# Side chains at the interface of a minibinder and a DUF4160 protein

The target was a DUF4160 domain-containing protein from Senegalimassilia.

Target sequence: MGMTPIYFREGGLAFGWFSNESGEPAHVHVFKGKDRSTSAKFWLNEDGPELAHNKARLSDRELRIAYAHINANRYRLMARWLSQFGA

Starting minibinder sequence: MSSKERRLKNENKFAIRVLEAFEKKTKDPETKKKFKEEKKKLRSTKPKDYGTEAKEVKKFLRDYLKANQ

Predicted starting complex, target first:
């Protein structure tokens, strides 16, 4: 079982990637609580994140919080994604 | 153009902007030169290669981020 790289945590949410994410456009996963089997997935765009799916069933409030944090950190998240999964 | 293809093209542009931001913050001329070289590689990406071009900058960014933590 591969480790989930967590970039940071805020308010019961964790932001990061599964251990092997190659072959997809740049994104970040949001995990709720300690569950790492499902996520809410956001595409990383220069003008702001875009929700891809919400399999972790985050509430609308939790999605807005996640969006705000991803948006504020989108350049750093993109840099991290490129350094780990760029290909 | 498909949705995935458009995302990968936009990803290339975003990656260039990320490198540009690091370049502007870096004071070392040799490191600035390396960022310029990596940007040139991304700018020269052919459409069919969007989505795979980032692996050429992957090692550079990993090494840079590790050294500058």
């Amino acid at each position: 079982m591969g480790m989930t790289p967590i970039y940071f945590r805020e308010g019961g949410l964790a932001f990061g990637w599964f251990s092997n994410e190659s072959g997809e456009p740049a994104h970040v996963h949001v995990f709720k609580g300690k569950d790492r089997s499902t996520s809410a997935k956001f595409w990383l765009n220069e003008d702001g994140p875009e929700l891809a799916h919400n399999k972790a069933r985050l509430s609308d409030r939790e999605l807005r919080i996640a969006y705000a944090h991803i948006n504020a950190n989108r350049y750093r998240l993109m840099a991290r994604w490129l350094s780990q999964f760029g290909a | 153009m498909s949705s995935k293809e458009r995302r990968l093209k936009n990803e290339n542009k975003f990656a260039i902007r990320v490198l540009e931001a690091f370049e502007k913050k870096t004071k070392d001329p040799e490191t600035k030169k390396k960022f310029k070289e990596e940007k040139k590689k991304l700018r020269s990406t052919k459409p069919k290669d969007y989505g795979t071009e980032a692996k050429e900058v992957k090692k550079f960014l990993r090494d840079y981020l590790k050294a500058n933590q």

All structures and all changes in binding described here were computed, and none was confirmed by measurement.

## Helix 1 and the binder's C-terminal region

The first mutant was Glu11Ile+Arg62Leu. On binder helix 1, Glu11 had hydrogen-bonded to the backbone of target Ala26 and lain against Ala26, Met78 and Trp81. On helix 3, Arg62 had grazed target Ser83. The mutant was predicted to perform far worse than the starting design, which remained the template (the best design so far). It could not be placed reliably on the target. Isoleucine cannot make that side-chain hydrogen bond, but either change could have been responsible.

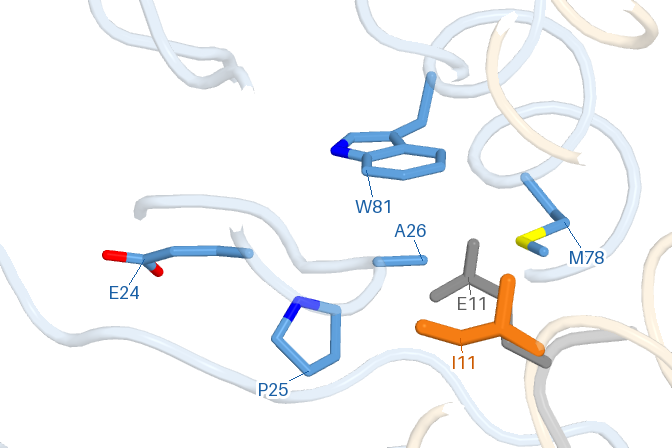
Glu11Ile laid onto the template's pose, with the old side chain gray, the new one orange, and target Glu24, Pro25, Ala26, Met78 and Trp81 blue. These views use one predicted model apiece and draw its polar contacts as dashes; the text counts only contacts that most of the models share.

Lys13Arg+Gln69Pro changed a lysine with no lasting target contact and a terminal glutamine that had brushed target Arg80. The mutant's predicted affinity increased, and it became the template. Arg13 found no regular partner, and Pro69 only skimmed target Arg76. Binder Arg62 gained a hydrogen bond to the backbone of target Ser83, while binder Lys4 left target Pro25. These small differences did not clearly explain the gain.

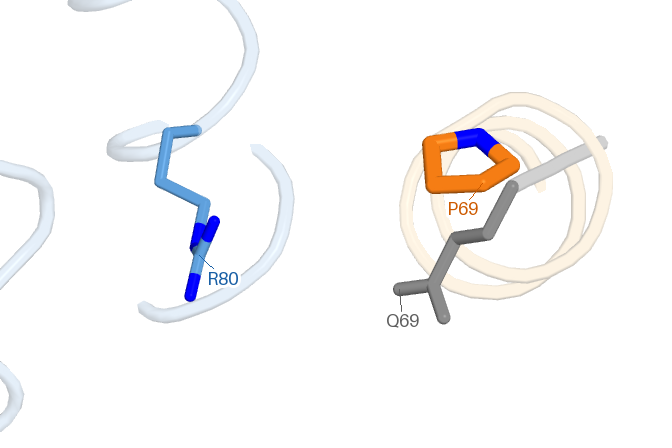
Gln69Pro beside target Arg80.

Glu11Met+Phe14Ala+Arg62Glu replaced the residues bonded to target Ala26 and Ser83, along with a ring that had rested against target Leu44, Asn45, Glu46, Arg74, Tyr75 and Met78. What these changes did, basically, was reduce predicted binding sharply. The binder shifted, with Met11 on target Trp81 and Phe85 and Ala14 on Trp81 alone, and its Arg7 lost target Pro25, Trp43 and Glu50. Removing the broad ring was a plausible cause, though not an isolated one.

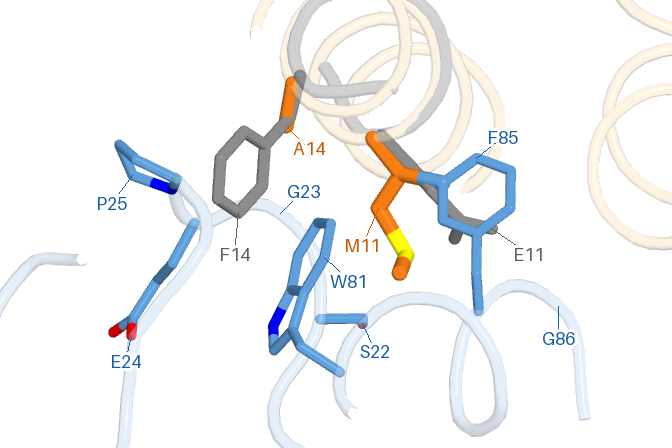
Phe14Ala and Glu11Met, with the old binder laid onto the new pose, near target Ser22 to Pro25, Trp81, Phe85 and Gly86.

Phe14Leu changed only that ring, in the same patch around target Leu44 and Tyr75. The computed affinity it conferred trailed the template's by a wide margin. Leucine reached the same target residues, and new polar contacts formed elsewhere, although binder Leu61 lost target Ser83. The smaller side chain probably covered this patch less fully, since having the same neighbours need not mean fitting them equally well.

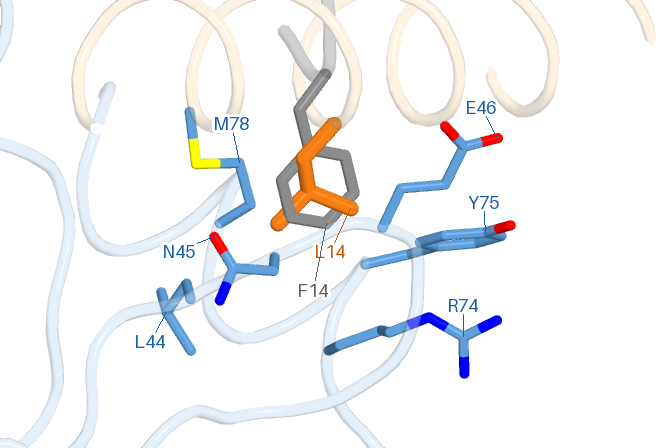
Phe14Leu among target Leu44, Asn45, Glu46, Arg74, Tyr75 and Met78.

## Along the target's C-terminal helix

Next came Glu11Tyr+Leu61Phe+Arg62Lys. Glu11 had contacted target Ala26, Met78 and Trp81, Leu61 had leaned on target Leu82 and Ser83, and Arg62 had bonded to the Ser83 backbone. With these changes, the model suggested, the binder might well bind more avidly, and the mutant became the template.

The binder settled into a different pose. Tyr11 lay against target Trp81, Leu82, Phe85 and Gly86 and hydrogen-bonded to the Leu82 backbone. Phe61 covered target Ala79, Leu82 and Ser83, and Lys62 rested on Ser83. Binder Arg7 exchanged its earlier partners for target Gly23, and binder Phe14 now reached target Ala26 and Trp81. The new rings may have gripped the end of the target helix better, with tyrosine supplying both a flat surface and a hydroxyl, but no change could be credited alone.

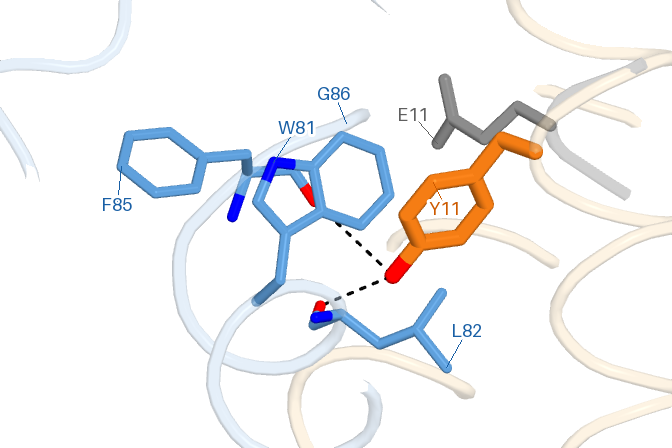
Glu11Tyr, with the old binder laid onto the new pose, beside target Trp81, Leu82, Phe85 and Gly86.

Arg7His+Phe14Ile+Phe61Asp altered both contact helices. Arg7 had touched target Gly23, Phe14 target Ala26, Met78, Trp81 and Leu82, and Phe61 target Ala79, Leu82 and Ser83. This form was predicted to perform far worse than the template, and no dependable pose emerged. A charged aspartate facing a largely nonpolar surface and a β-branched isoleucine in the helix were both possible causes.

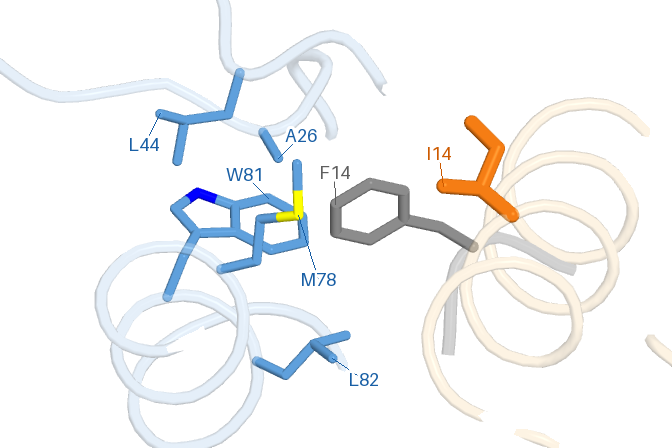
Phe14Ile laid onto the template's pose, with target Ala26, Leu44, Met78, Trp81 and Leu82.

Ala54Ser+Leu65Phe changed helix 3, where Ala54 had met target Ala87 and Leu65 had met target Ala79 and Arg80. The mutant's modelled affinity decreased. Both positions kept those partners and Phe65 added target Ser83, but the binder moved, and its Tyr11 lost target Phe85 and the hydrogen bond to Leu82. The bulkier ring may have pushed the binder out of its better seating.

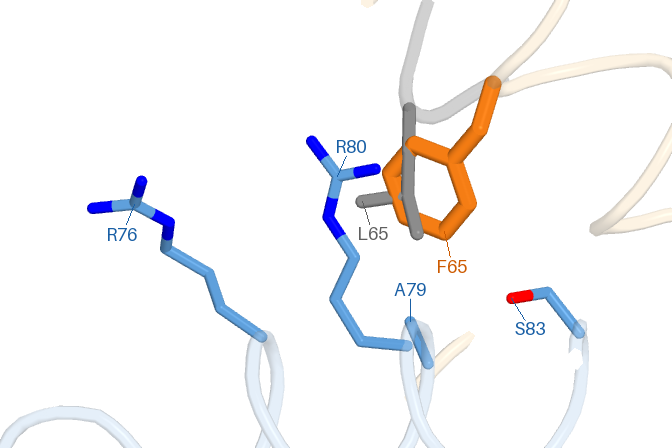
Leu65Phe with target Arg76, Ala79, Arg80 and Ser83.

Phe14Leu was then made in the current template, where the ring had faced target Ala26, Met78, Trp81 and Leu82. Its basic effect was to boost predicted binding, and this mutant became the template. Leu14 kept target Met78, Trp81 and Leu82. Binder Val18 gained target Ala79 and binder Phe22 gained target Arg76, although Tyr11 slipped off target Phe85.

The same change had been very costly in the earlier pose, where position 14 faced a different patch. Here the smaller side chain probably let helix 1 settle closer to the target helix. The value of a change thus depended on its surroundings.

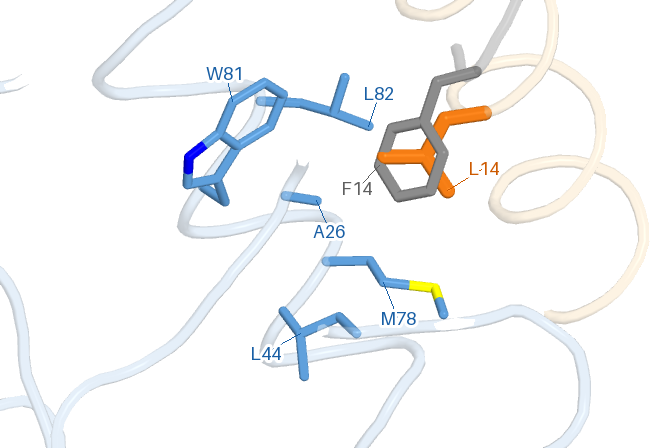
Phe14Leu among target Ala26, Leu44, Met78, Trp81 and Leu82.

## The rim near target Glu46 and the binder's outer surface

Ser3Ala+Arg17Leu replaced a serine with no regular partner and an arginine that had formed a salt bridge with target Glu46. The predicted affinity they conferred roughly equalled that of the template, which was kept. Ala3 stayed free, Leu17 lay against target Glu46, Tyr75 and Met78, and binder Arg13 took up a salt bridge with Glu46. The new contacts may have offset the lost one.

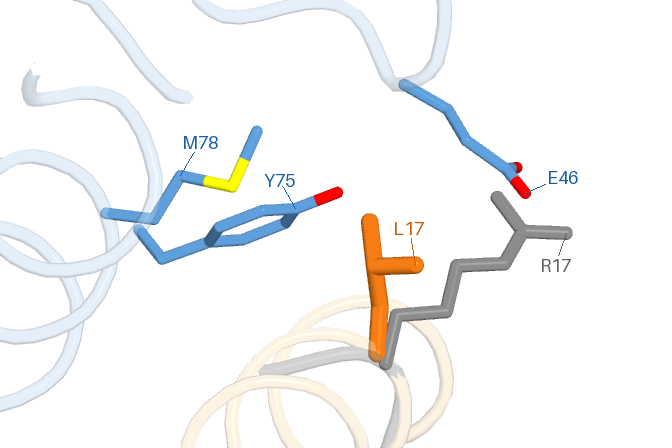
Arg17Leu with target Glu46, Tyr75 and Met78.

Tyr50His changed a helix 3 residue that had made no lasting target contact. With it, the binder was expected to bind much as before, and the template stayed. His50 did not engage the target either. Elsewhere, binder Arg13 paired with target Glu46, the backbone of binder Pro69 bonded to target Arg76, and binder Ala15 left target Leu82, with no evident net effect.

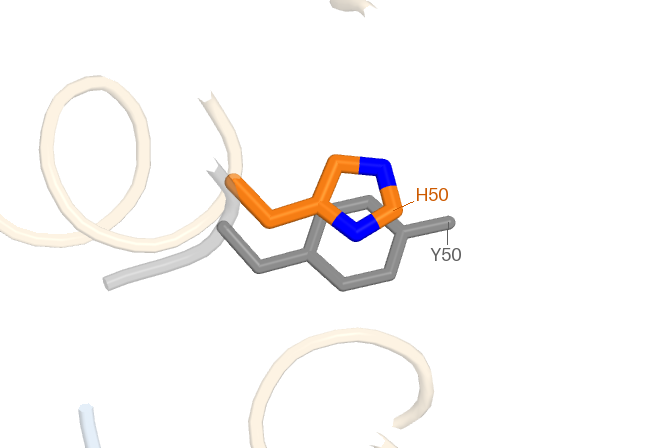
Tyr50His, with no target residue near enough to be drawn.

Ser3Ala+Lys34Gln+Glu37Ser altered positions on binder helices 1 and 2, none of which had held on to the target. This form performed on a par with the template in the prediction and was not carried forward. The new residues also lacked steady contacts, which probably explained why removing the charges mattered so little.

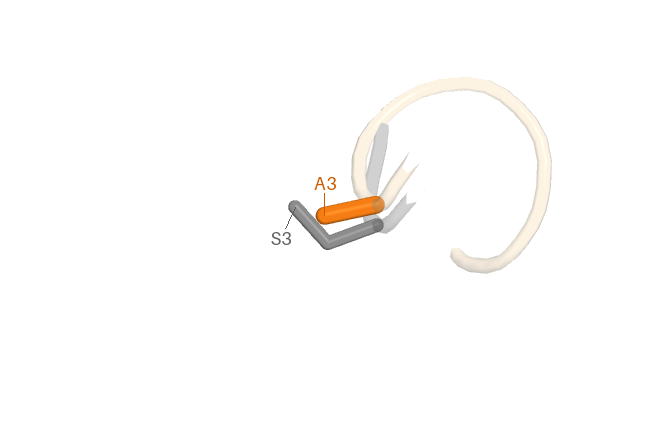
Ser3Ala, with no target residue close enough to show.

## The middle of helix 1

Leu14Gly removed the side chain that had lain against target Met78, Trp81 and Leu82. Predicted affinity decreased steeply. Gly14 only grazed target Pro25, Ala26 and Trp81, and as the binder shifted, its Ala15 lost target Leu82 and its Arg17 lost target Glu46. Glycine likely left a gap in the hydrophobic centre, and its flexibility may also have weakened the helix.

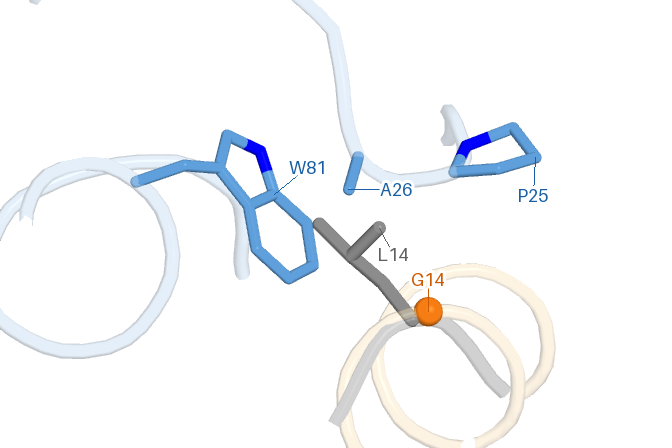
Leu14Gly, with the old binder laid onto the new pose, near target Pro25, Ala26 and Trp81.

Arg17Leu on its own replaced the arginine paired with target Glu46. What it did, basically, was leave modelled binding as it was, and the template was retained. Leu17 again met target Glu46, Tyr75 and Met78, this time without a substitute bridge from binder Arg13. Nonpolar packing therefore seemed enough to make up for the charge pair.

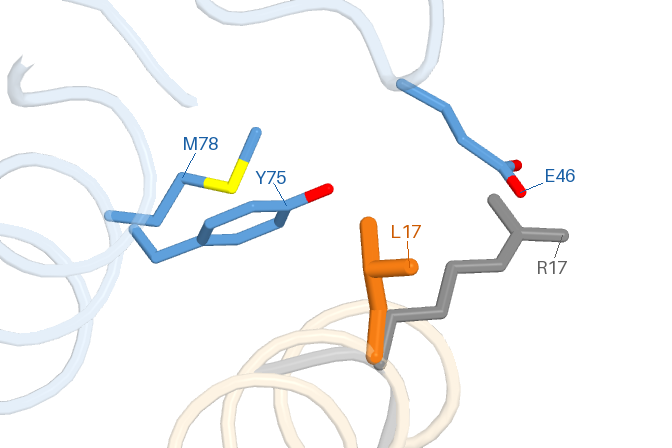
Arg17Leu beside target Glu46, Tyr75 and Met78.

Arg17Leu+Lys66Ala joined that change opposite target Glu46 to one at a helix 3 lysine with no regular partner. The computed affinity about equalled the template's, and neither change was kept. Leu17 packed as before, binder Arg13 bridged to target Glu46, and Ala66 stayed unengaged. The lysine apparently contributed little.

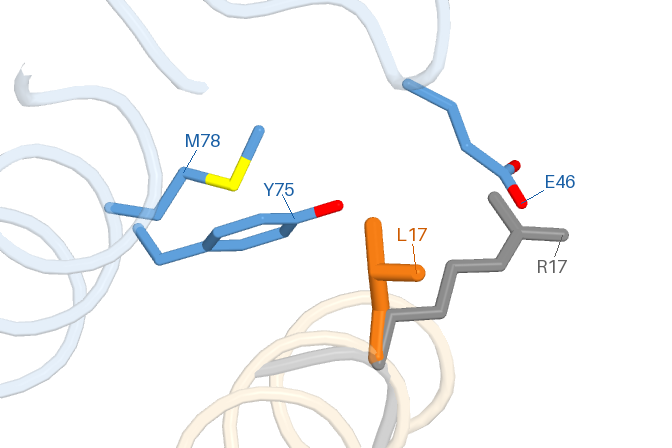
Arg17Leu facing target Glu46, Tyr75 and Met78.

Val18Ala shortened a side chain that had nestled against target Met78, Ala79 and Leu82. With this change, the binder was predicted to bind far less avidly. Ala18 merely brushed target Tyr75 and Leu82, and binder Arg7, Leu14 and Ala15 lost target Gly23, Trp81 and Leu82, respectively. Valine's methyl groups probably filled a space that helped seat the whole helix.

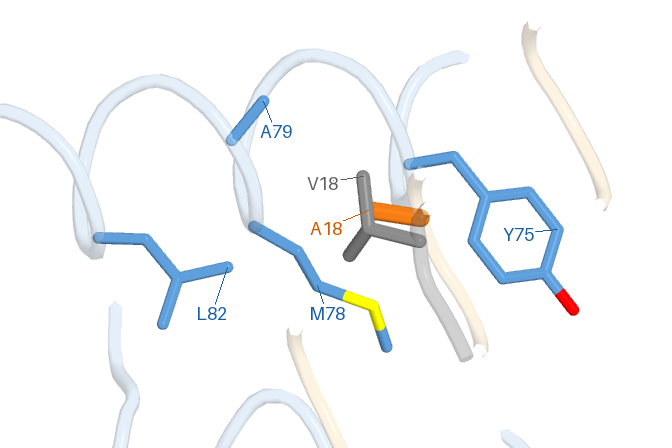
Val18Ala with target Tyr75, Met78, Ala79 and Leu82.

## The target's tail and the edges of the interface

Lys55Asp+Lys58Asn+Lys62Phe replaced lysines along helix 3. Lys58 had stretched across target Ser83 and Gln84, while Lys55 and Lys62 had lightly touched target Ala87 and Ser83, respectively. This form was predicted to perform far worse than the template. Asn58 hydrogen-bonded to the backbone of target Leu82 and Ser83, Asp55 had no partner, and Phe62 only skimmed Ser83. Binder Tyr11 lost target Gly86, and binder Ala15 lost target Leu82. Poorer packing or the loss of positive charge may have outweighed the new hydrogen bonds.

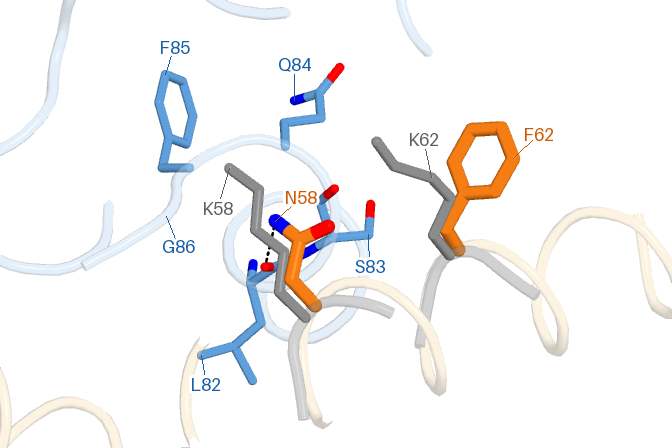
Lys58Asn and Lys62Phe with target Leu82, Ser83, Gln84, Phe85 and Gly86.

In Arg7Thr+Leu8Phe+Lys58Val, the old arginine had touched target Gly23, the leucine target Ala87, and the lysine target Ser83 and Gln84. The mutant's computed affinity decreased. Thr7 made no lasting contact, Phe8 only grazed target Gly86 and Ala87, and Val58 sat on target Ser83, Gly86 and Ala87. A looser hold at the start of helix 1 was one possible reason, but the changes were not tested separately.

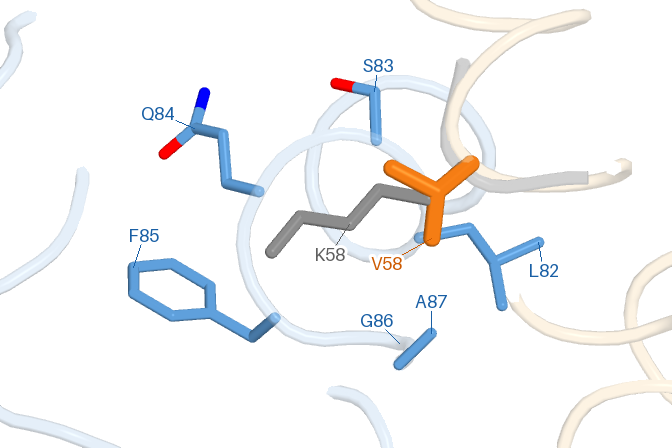
Lys58Val beside target residues Leu82 to Ala87.

Arg17Leu+Glu20Ser replaced the partner of target Glu46 and a nearby binder glutamate with no steady contact. In essence, the pair left predicted binding as it was, and the template stood. Leu17 lay on target Glu46, Tyr75 and Met78, binder Arg13 bridged to Glu46, and Ser20 remained free. Position 17 again appeared to accept either kind of contact.

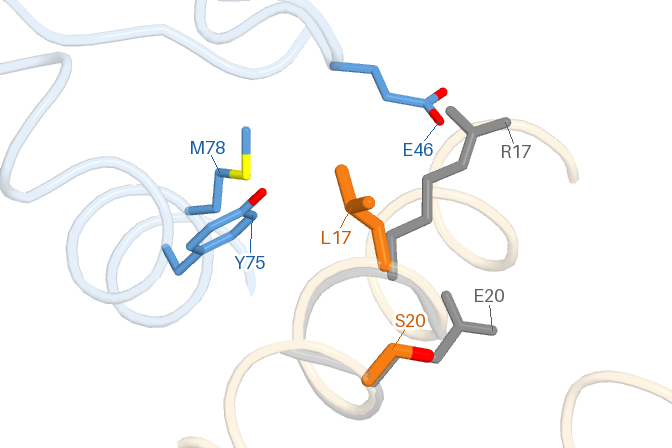
Arg17Leu and Glu20Ser with target Glu46, Tyr75 and Met78.

## The interface as a whole

The best design carried Glu11Tyr+Lys13Arg+Phe14Leu+Leu61Phe+Arg62Lys+Gln69Pro. It was predicted to bind far better than the starting design, and its interface was modelled with confidence.

Its sequence: MSSKERRLKNYNRLAIRVLEAFEKKTKDPETKKKFKEEKKKLRSTKPKDYGTEAKEVKKFFKDYLKANP

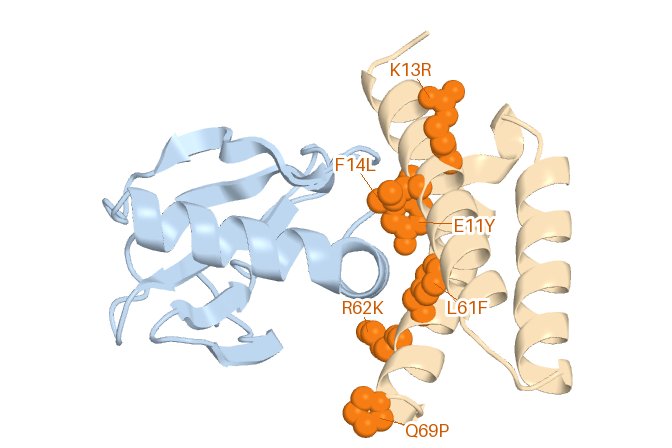
The whole final complex, with the target pale blue, the binder pale orange, and side chains that differ from the start as orange spheres.

The predictions favored a largely hydrophobic face, built from binder helices 1 and 3, against target Met78, Ala79, Trp81 and Leu82. The clearest evidence concerned binder positions 14 and 18, which needed medium-sized aliphatic side chains. Valine far outdid alanine at 18, and leucine far outdid glycine at 14, though it beat phenylalanine only in the later pose. That pose arrived with Tyr11, Phe61 and Lys62 together, which supplied aromatic packing and a tyrosine hydrogen bond to the target's Leu82 backbone.

At the rim, binder position 17 accepted arginine or leucine, and changes away from the interface mostly made little difference. The predictions argued against hollowing out positions 14 and 18. On the weaker evidence of combined changes, they also disfavored aspartate at 61, a bulky ring at 65, and replacing Arg7, Leu8 or the lysines that faced the target's tail, particularly Lys58.